# Questions at the Surface of Shikimate Kinase

The surface that concerns us is a patchwork. Part of it is greasy and aromatic, part is charged, and loops and helices both contribute. The target is shikimate kinase from Pseudomonas, and the binder laid over it is a nanobody. No assay stands behind what follows: every structure is computed, and every effect on binding is a model's prediction.

Here are the chains, each numbered straight along its own sequence rather than by an antibody scheme.

Target, shikimate kinase (possibly one domain of it): MRSSRIGIDGKDGAGKSTLARELSKALGLPCISLDSFLKKNLDEYVEQIDYPKLKTTLVNLNSYVVEGVCLHQVLQRIQLTTTANIYIRRVQHGIWSDENTLNIADPVEVILARERELANWFSTCPVTNLGLVEEVIRYHAEFRPHEHADVTFSVPVH
Binder, the starting nanobody: QVQLVESGGGLVQAGGSLRLSCAASGRTFDIDIMGWFRQAPGKEREFVAAINVSGGRTYYADSVKGRFTISRDNAKNTVYLQMNSLKPEDTAVYYCAARLEEDRGGFGYSFDYWGQGTQVTVSS

Here is the predicted structure of the unmutated complex.
């Protein structure tokens, strides 16, 4: 029997875990969240993943729904791939909330500079580190998950 | 949870002025930033101006600095864009956008709530 390894990708807060649970129930597959494998010291999300534990879990299950931020970057570290990919995003009036950050032609360093500028402009404290925001932006620039998904699932903003 | 309605667009000759309004309703107490974007036919949507809820800080795209002014009503439910010295290059659909205080991924130019847009046309 061939394995079914379904990946659900998207920005934090887009609805990945909800969709993953629904799909897991509908397909009778285990549901795995990358967040469950984070160690302490979360300065860098991708570096804080417990890769031995994640790899053992996914290999032993063989078929699953897996969701998380920076999904394909994480899976690449353990030489696993998905058989189907879903990208989930928030949309209102035909506008993807993150389009002006994640789906523009500008170089990634220009995008990050704009993000730092705005964060500092409206903050009462200096913003020195974008943290996960930077990781997600760099991930989208390199891996283009929103362009390479088999299905794009757009959810309304509530 | 937040609804945004733009008004005030129209046709104006170059050098003229228009004032756009954006009325917010729903969960308005949770709004952190409101702003304006614009999109001309065949172009990417671009940032124009933003103002935070506290009403003290404004931020403008370089292309509109000195000509456009963003402001907020004391009631905190309406944002205005005063557009002076209009040029044909300012012709676009103008969209109001809002971001809630909670960080939905933390992107500064990511806004969850959008109006339907209002057309501004600047003729030569």

Where does the starting binder sit? CDR1 and CDR2 lie over the target's helix around W121 and F122. There the binder's I33, A50, N52, R57 and Y59 all pack against F122, and Y59 also hydrogen-bonds to E117. CDR3 covers the middle. Its F107 reaches a mixed pocket lined by the target's K11, D98, T101, V133 and V136, while S110 hydrogen-bonds to D98 and D112 forms a salt bridge with R90. The framework closes the far edge, where R45 meets N100 and W114 meets Q92, H93 and I95.

Each trial makes one substitution in the template, meaning the best design so far. A substitution is carried forward only if the variant is predicted to bind better than the template.

## 1. Y109G

Q: Y109 is in CDR3. What consequence does Y109G have for the binding of the binder to the target?

A: Binding is predicted to become much weaker, so the template stays as it is. Y109 packs on the target's R114 and L118. Glycine has no side chain to offer there, and the model finds no placement of the variant that it trusts, so new contacts cannot be read. The likely reason is the loss of the large aromatic ring.

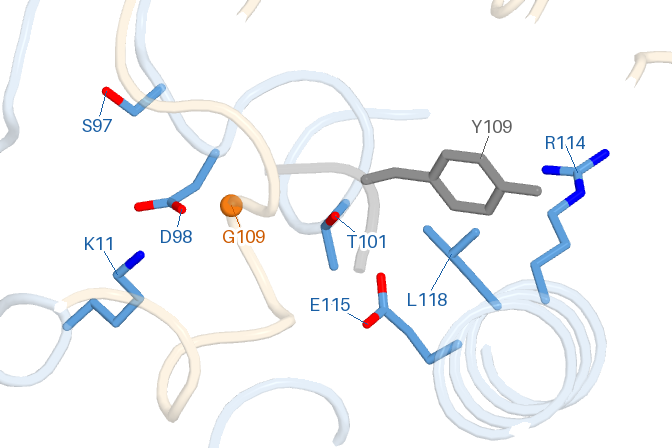
Close-up of Y109G laid onto the earlier design's pose, old side chain gray, new one orange and target blue, with the target's K11, S97, D98, T101, R114, E115 and L118 drawn. These views use one predicted model apiece and draw its polar contacts as dashes; the text goes by what most predictions agree on, which may be fewer bonds.

## 2. R104Y

Q: Statement: R104Y, also in CDR3, would impair recognition of the target. True?

A: True; the model expects recognition to be impaired, plainly though not drastically, and R104 stays. R104 has no steady contact with the target. Y104 does find one, packing on D12, but the binder's F107 loses its packing on K11, D98 and T101 and gains only A119. Perhaps the bulky new ring disturbs a neighbor that matters more.

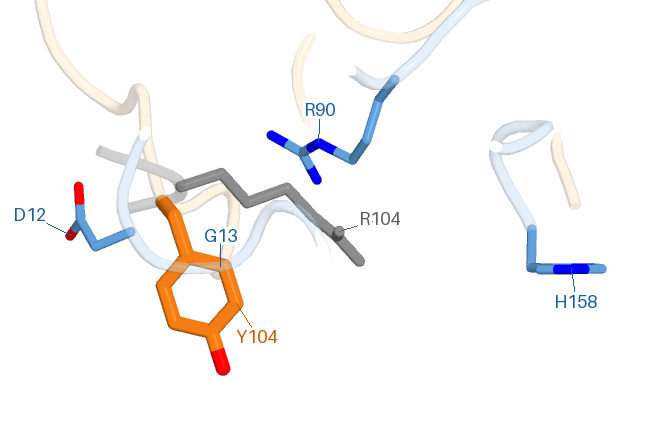
Close-up of R104Y, with the target's D12, G13, R90 and H158 drawn.

## 3. G108A

Q: What does G108A, in the middle of CDR3, do to the binder's affinity for the target?

A: It raises it, by prediction, and A108 joins the template. G108 touches the target through its backbone, which hydrogen-bonds to E115. A108 keeps that bond and adds packing on L118. A small nonpolar methyl group beside a leucine is a comfortable match, which probably accounts for some of the gain.

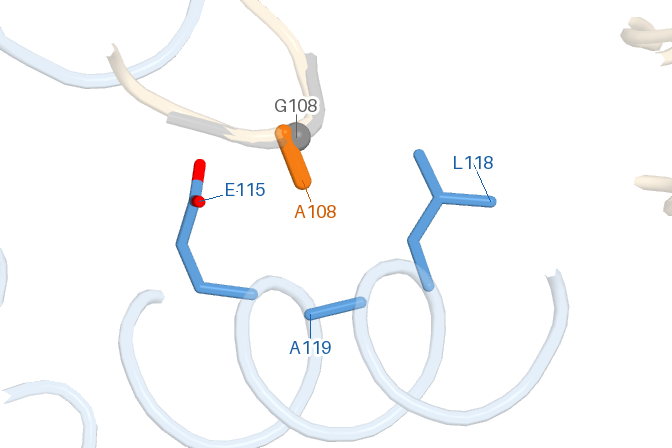
Close-up of G108A, with the target's E115, L118 and A119 drawn.

## 4. F107Y

Q: Next door in CDR3, can the F107Y variant out-bind the template?

A: Yes, the model predicts that it can, and Y107 is carried forward. F107 packs on the target's K11 and D98 and on a nonpolar wall that includes V133 and V136. Y107 still packs on K11, V133 and V136, gives up D98, and gains both packing on D12 and a hydrogen bond to it. Nearby, the binder's S110 picks up a hydrogen bond to T101. Tyrosine is phenylalanine plus a hydroxyl, so the likely benefit is a polar tip that can satisfy D12 while the ring stays against the valines.

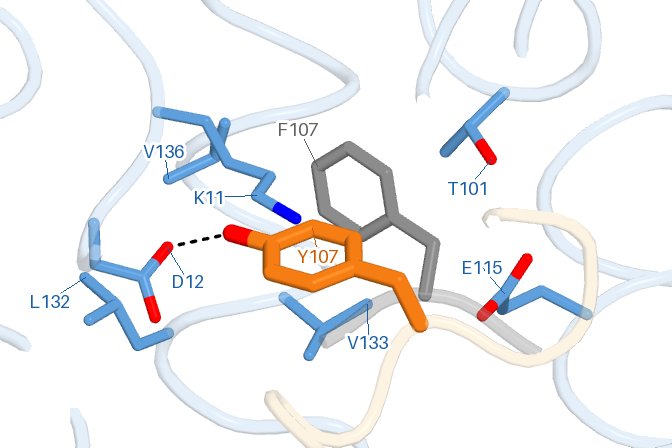
Close-up of F107Y, with the target's K11, D12, T101, E115, L132, V133 and V136 drawn.

## 5. Y107V

Q: The same position again. What's the effect of Y107V on binding to the target?

A: Negative, and strongly so by prediction; Y107 remains. Y107 packs on K11, D12, V133 and V136 and hydrogen-bonds to D12. For V107 the model settles on no reliable pose, so there are no replacement contacts to weigh. Valine is nonpolar, as the pocket's valines are, but it is small and has no hydroxyl. Losing both the ring and the polar tip is the probable cost.

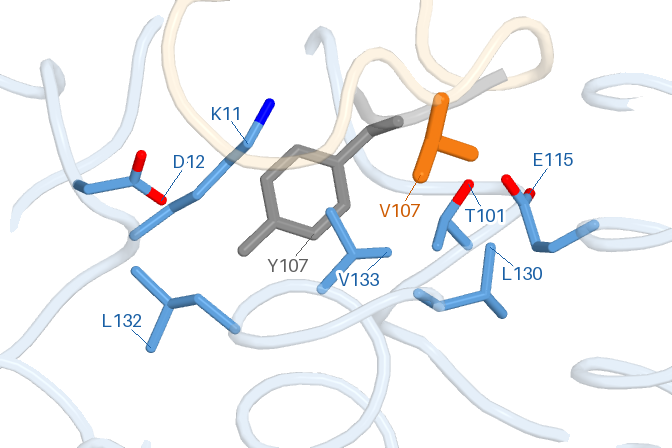
Close-up of Y107V, with the target's K11, D12, T101, E115, L130, L132 and V133 drawn.

## 6. S110E

Q: S110 lies further along CDR3. Is S110E likely to be harmful to binding?

A: Yes, likely very harmful, and the template keeps S110. The serine packs on the target's D98 and hydrogen-bonds to D98 and T101. E110 exchanges all of this for a salt bridge with K11. Elsewhere, the binder's R45 loses its salt bridge with E99, and its E44 comes to lie near that same acidic residue. The new salt bridge apparently does not repay what is lost.

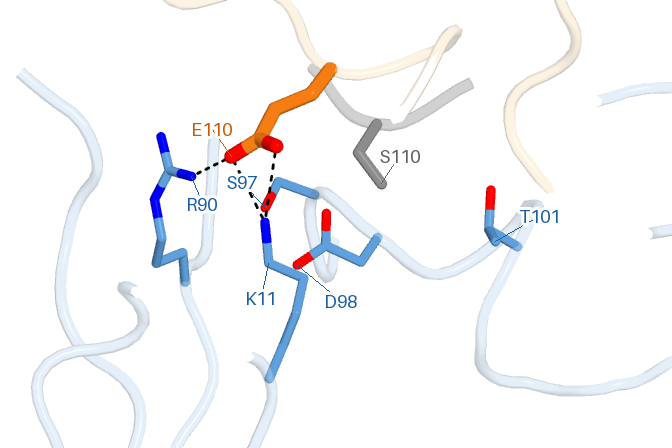
Close-up of S110E, with the target's K11, R90, S97, D98 and T101 drawn.

## 7. S110Y

Q: What consequence does S110Y have for the binding of the binder to the target?

A: Binding is predicted to become much weaker, so S110 stays. Y110 packs on K11, S97 and D98, yet the serine's hydrogen bonds to D98 and T101 are gone. The neighbors suffer too: F111 loses its backbone-to-backbone hydrogen bond with S97, and D112 loses both its salt bridge with R90 and its hydrogen bond to S97. The side chain is probably too large for this spot.

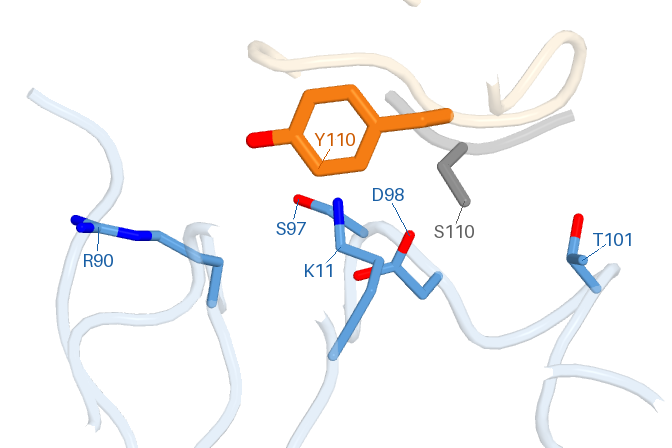
Close-up of S110Y, with the target's K11, R90, S97, D98 and T101 drawn.

## 8. S110T

Q: Statement: S110T would impair recognition of the target. True?

A: True, recognition is predicted to be impaired, but by less than with the glutamate or tyrosine; S110 holds its place. T110 keeps the hydrogen bonds to D98 and T101, and packs on S97 as well as D98. Keeping the hydroxyl may be what limits the damage. The contacts do not show why threonine still trails serine, though its extra methyl group is a candidate.

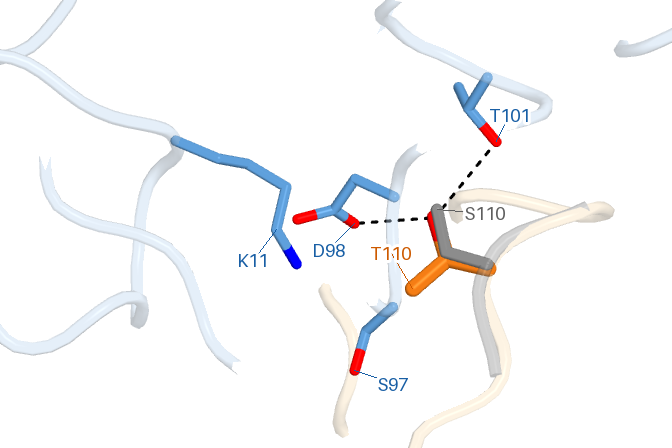
Close-up of S110T, with the target's K11, S97, D98 and T101 drawn.

## 9. Y59N

Q: Over in CDR2, what does Y59N do to the binder's affinity for the target?

A: It lowers it, the model predicts, by a plain margin, and Y59 is retained. Y59 hydrogen-bonds to E117 and packs on E117, L118, W121 and F122. N59 still packs on L118, W121 and F122 but loses E117 altogether. In CDR3, Y109 swaps its packing on E115 for a backbone hydrogen bond to the same residue. Asparagine is polar but smaller and not aromatic, so it probably cannot do both of tyrosine's jobs.

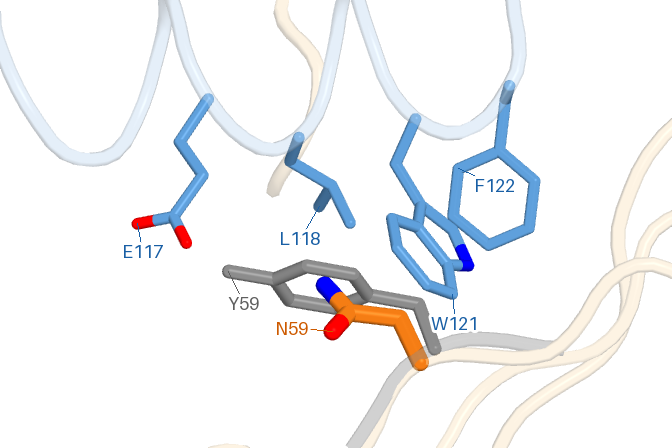
Close-up of Y59N, with the target's E117, L118, W121 and F122 drawn.

## 10. R57K

Q: Also in CDR2, can the R57K variant out-bind the template?

A: Yes, it is predicted to, and K57 enters the template. R57 hydrogen-bonds to the backbone of W121 and packs on F122. K57 does the same and also packs on W121. Both side chains are long and positively charged, so the character of the contact is preserved; the added packing may help, but so small a change explains the gain only in part.

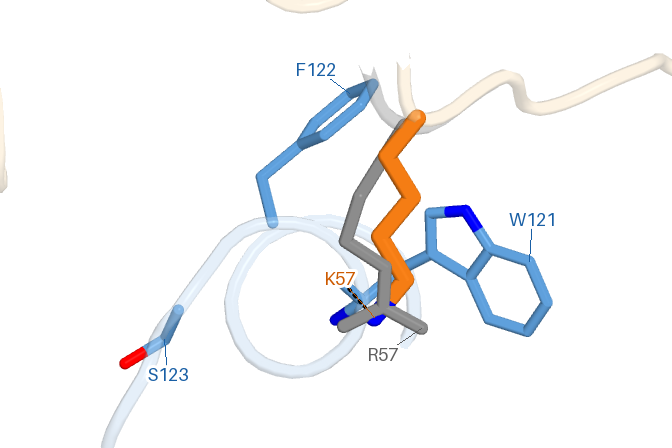
Close-up of R57K, with the target's W121, F122 and S123 drawn.

## 11. S110Y, on the new template

Q: With K57 now in place, what's the effect of S110Y on binding to the target?

A: Negative, again by a large predicted margin, and S110 stays. In this template, S110 also makes a backbone hydrogen bond to T101, and that goes along with its bonds to D98 and T101. Y110 packs on K11, S97 and D98 as before, while F111 and D112 once more lose their hydrogen bonds to S97 and D112 its salt bridge with R90. Changing residue 57 does not make room for the large ring, it seems.

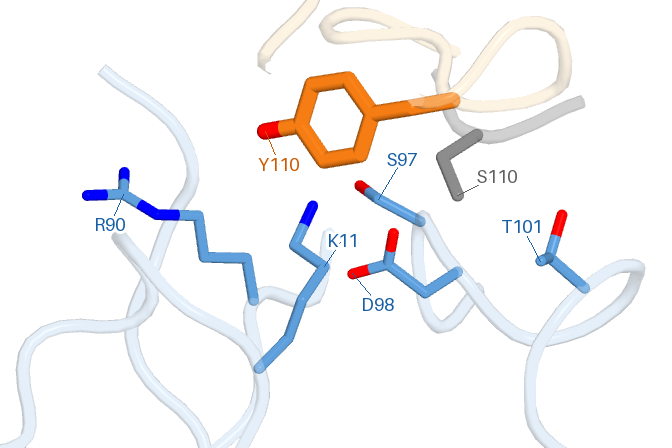
Close-up of S110Y on the later template, with the target's K11, R90, S97, D98 and T101 drawn.

## 12. Y109I

Q: Is Y109I likely to be harmful to binding?

A: Yes, likely very harmful; the template keeps Y109. The tyrosine now packs on the target's N100, R114, E115 and L118, and I109 holds on to N100 alone. The binder's K57 also loses its packing on F122, and S110 its backbone bond to T101. Isoleucine is greasy but has no ring, so bulk without aromatic reach appears not to be enough.

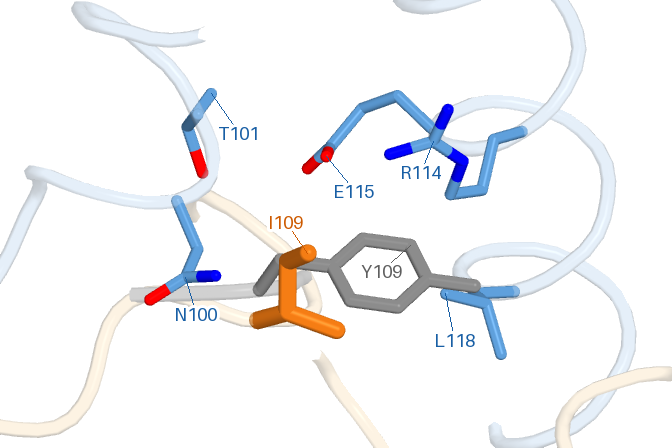
Close-up of Y109I, with the target's N100, T101, R114, E115 and L118 drawn.

## 13. S110Q

Q: What consequence does S110Q have for the binding of the binder to the target?

A: Binding is predicted to become much weaker, and S110 survives again. Q110 hydrogen-bonds to K11 but gives up the serine's contacts with D98 and T101. Y113 gains packing on H158, while E44 loses its packing on I104. Glutamine is uncharged, so charge cannot be the whole objection to glutamate here; the lost bonds to D98 and T101 are common to both.

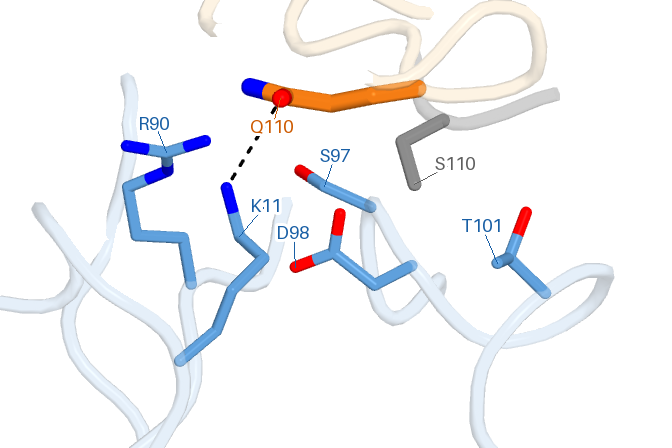
Close-up of S110Q, with the target's K11, R90, S97, D98 and T101 drawn.

## 14. F111I

Q: Statement: F111I, in CDR3, would impair recognition of the target. True?

A: True, and the predicted impairment is large, so F111 stays. F111 meets the target through a backbone-to-backbone hydrogen bond with S97. In the variant that bond is gone, I111 only grazes R90, and the whole binder shifts. E44 loses I104 and A105, and R45 loses its backbone bond to N100; new contacts, such as a salt bridge from R99 to E115, do not compensate. Why the side chain matters so much is not visible in its contacts. Perhaps the aromatic ring helps to hold the loop in shape.

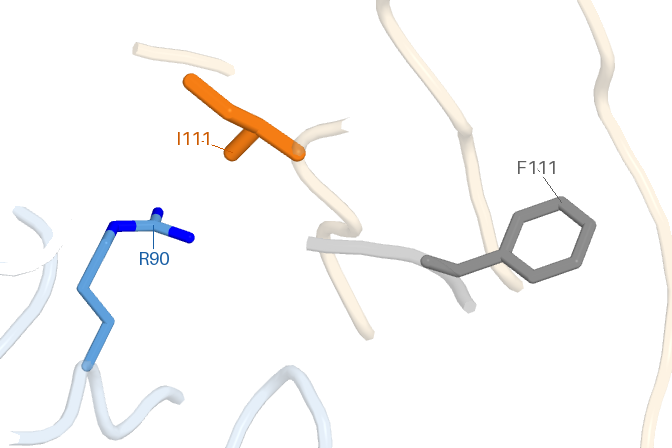
Close-up of F111I with the old binder laid onto the new pose, and the target's R90 drawn.

## 15. S110D

Q: What does S110D do to the binder's affinity for the target?

A: It lowers it greatly, by prediction, and the template is unchanged. D110 forms a salt bridge with K11, but it loses the hydrogen bonds to D98 and T101 and places its negative charge close to D98, which is negative too. That repulsion, added to the lost bonds, is a likely cause. E44 also loses its contacts with I104 and A105.

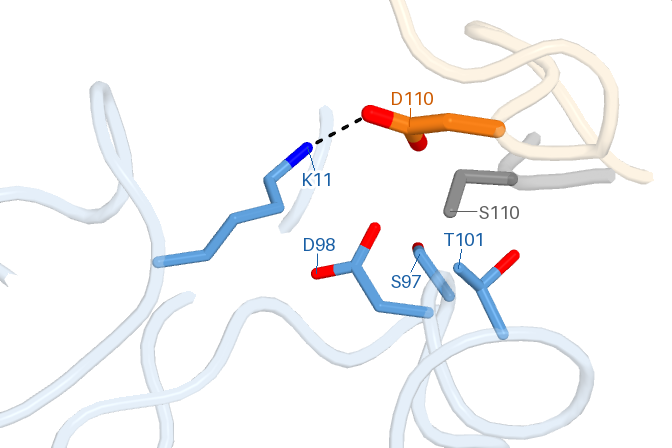
Close-up of S110D, with the target's K11, S97, D98 and T101 drawn.

## 16. G106L

Q: Near the tip of CDR3, can the G106L variant out-bind the template?

A: No, the model calls it roughly a tie, so G106 stays. Glycine makes only slight contact with the target's E115 and V133, and the much larger leucine does no more. Y107 gains a backbone hydrogen bond to E115, and E44 loses its packing on I104. The side chain probably points at too little of the target to matter much.

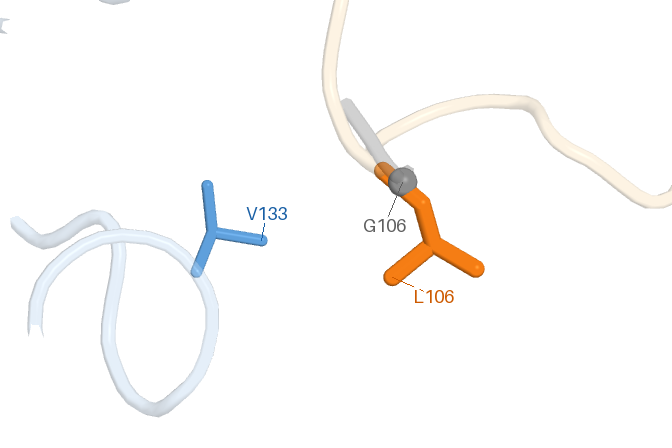
Close-up of G106L, with the target's V133 drawn.

## 17. Y107R

Q: What's the effect of Y107R on binding to the target?

A: Negative, with a large predicted loss; Y107 stays. Y107 packs on K11, D12, T101, V133 and V136 and hydrogen-bonds to D12. R107 keeps no more than a faint touch on V133, and A108 and S110 lose their packing on L118 and D98. Arginine is long enough to reach, but its positive charge probably sits badly beside K11 and the valines.

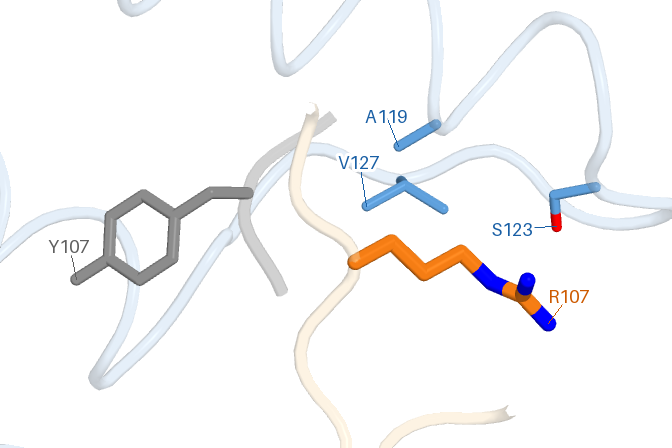
Close-up of Y107R with the old binder laid onto the new pose, and the target's A119, S123 and V127 drawn.

## 18. D112F

Q: Is D112F, toward the end of CDR3, likely to be harmful to binding?

A: Yes, likely very harmful, so D112 is kept. The aspartate forms a salt bridge with the target's R90, hydrogen-bonds to S97 and packs on V157. F112 packs on S97 and V157 but can form neither the salt bridge nor the hydrogen bond. Leaving R90 without its negative partner is the probable cost.

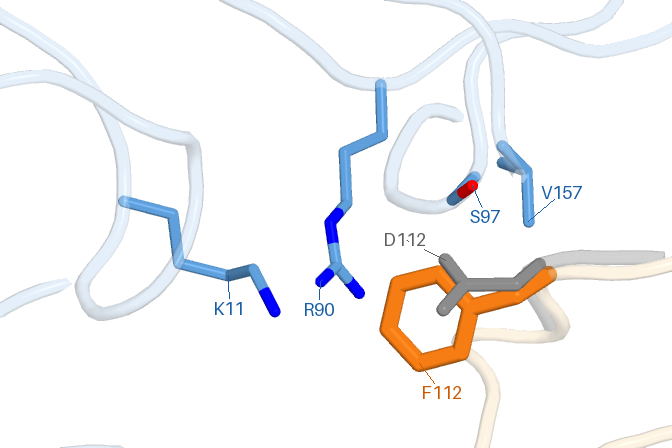
Close-up of D112F, with the target's K11, R90, S97 and V157 drawn.

## The design that remains

The best design is the starting nanobody with G108A, F107Y and R57K. It is predicted to bind far better than the start, and the model is confident of its pose.

Final binder: QVQLVESGGGLVQAGGSLRLSCAASGRTFDIDIMGWFRQAPGKEREFVAAINVSGGKTYYADSVKGRFTISRDNAKNTVYLQMNSLKPEDTAVYYCAARLEEDRGGYAYSFDYWGQGTQVTVSS

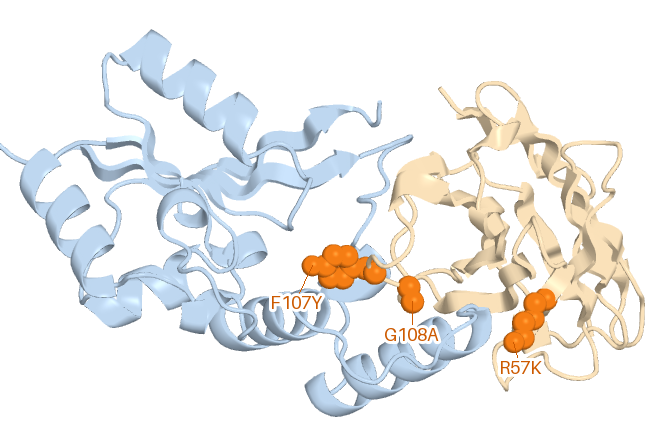
The whole final complex, target pale blue and binder pale orange, with the side chains that differ from the start shown as orange spheres.

## What does this target want from a binder?

The predictions favor a CDR3 that matches each patch of the surface in turn. At position 107 they favor an aromatic ring with a polar tip: tyrosine outdoes phenylalanine, and valine and arginine both fail badly. The ring suits the target's V133 and V136, and the hydroxyl suits D12. At 108, alanine is preferred to glycine, adding a small contact with L118. At 109, tyrosine is favored over glycine and isoleucine, which suggests that a broad ring is needed across N100, R114, E115 and L118.

Position 110 wants something small with a hydroxyl, facing D98 and T101. Serine is best and threonine is second; glutamate, aspartate, glutamine and tyrosine all cost a great deal. A new partnership with K11 does not rescue the first three. At 112, a negative charge for R90 is favored over an aromatic ring. F111 should stay rather than become isoleucine, though the contacts leave the reason uncertain.

In CDR2, the predictions favor tyrosine over asparagine at 59, to pair with E117 beside W121 and F122, and a long positive side chain at 57, with lysine ahead of arginine.

What is best avoided? Bulk or negative charge at 110, loss of the ring at 107 or 109, and a large ring at 104, where a neighbor's contacts appear to suffer. Position 106 seems tolerant, at least of leucine. The framework contacts made by E44, R45 and W114 were never varied directly, so their importance remains an open question.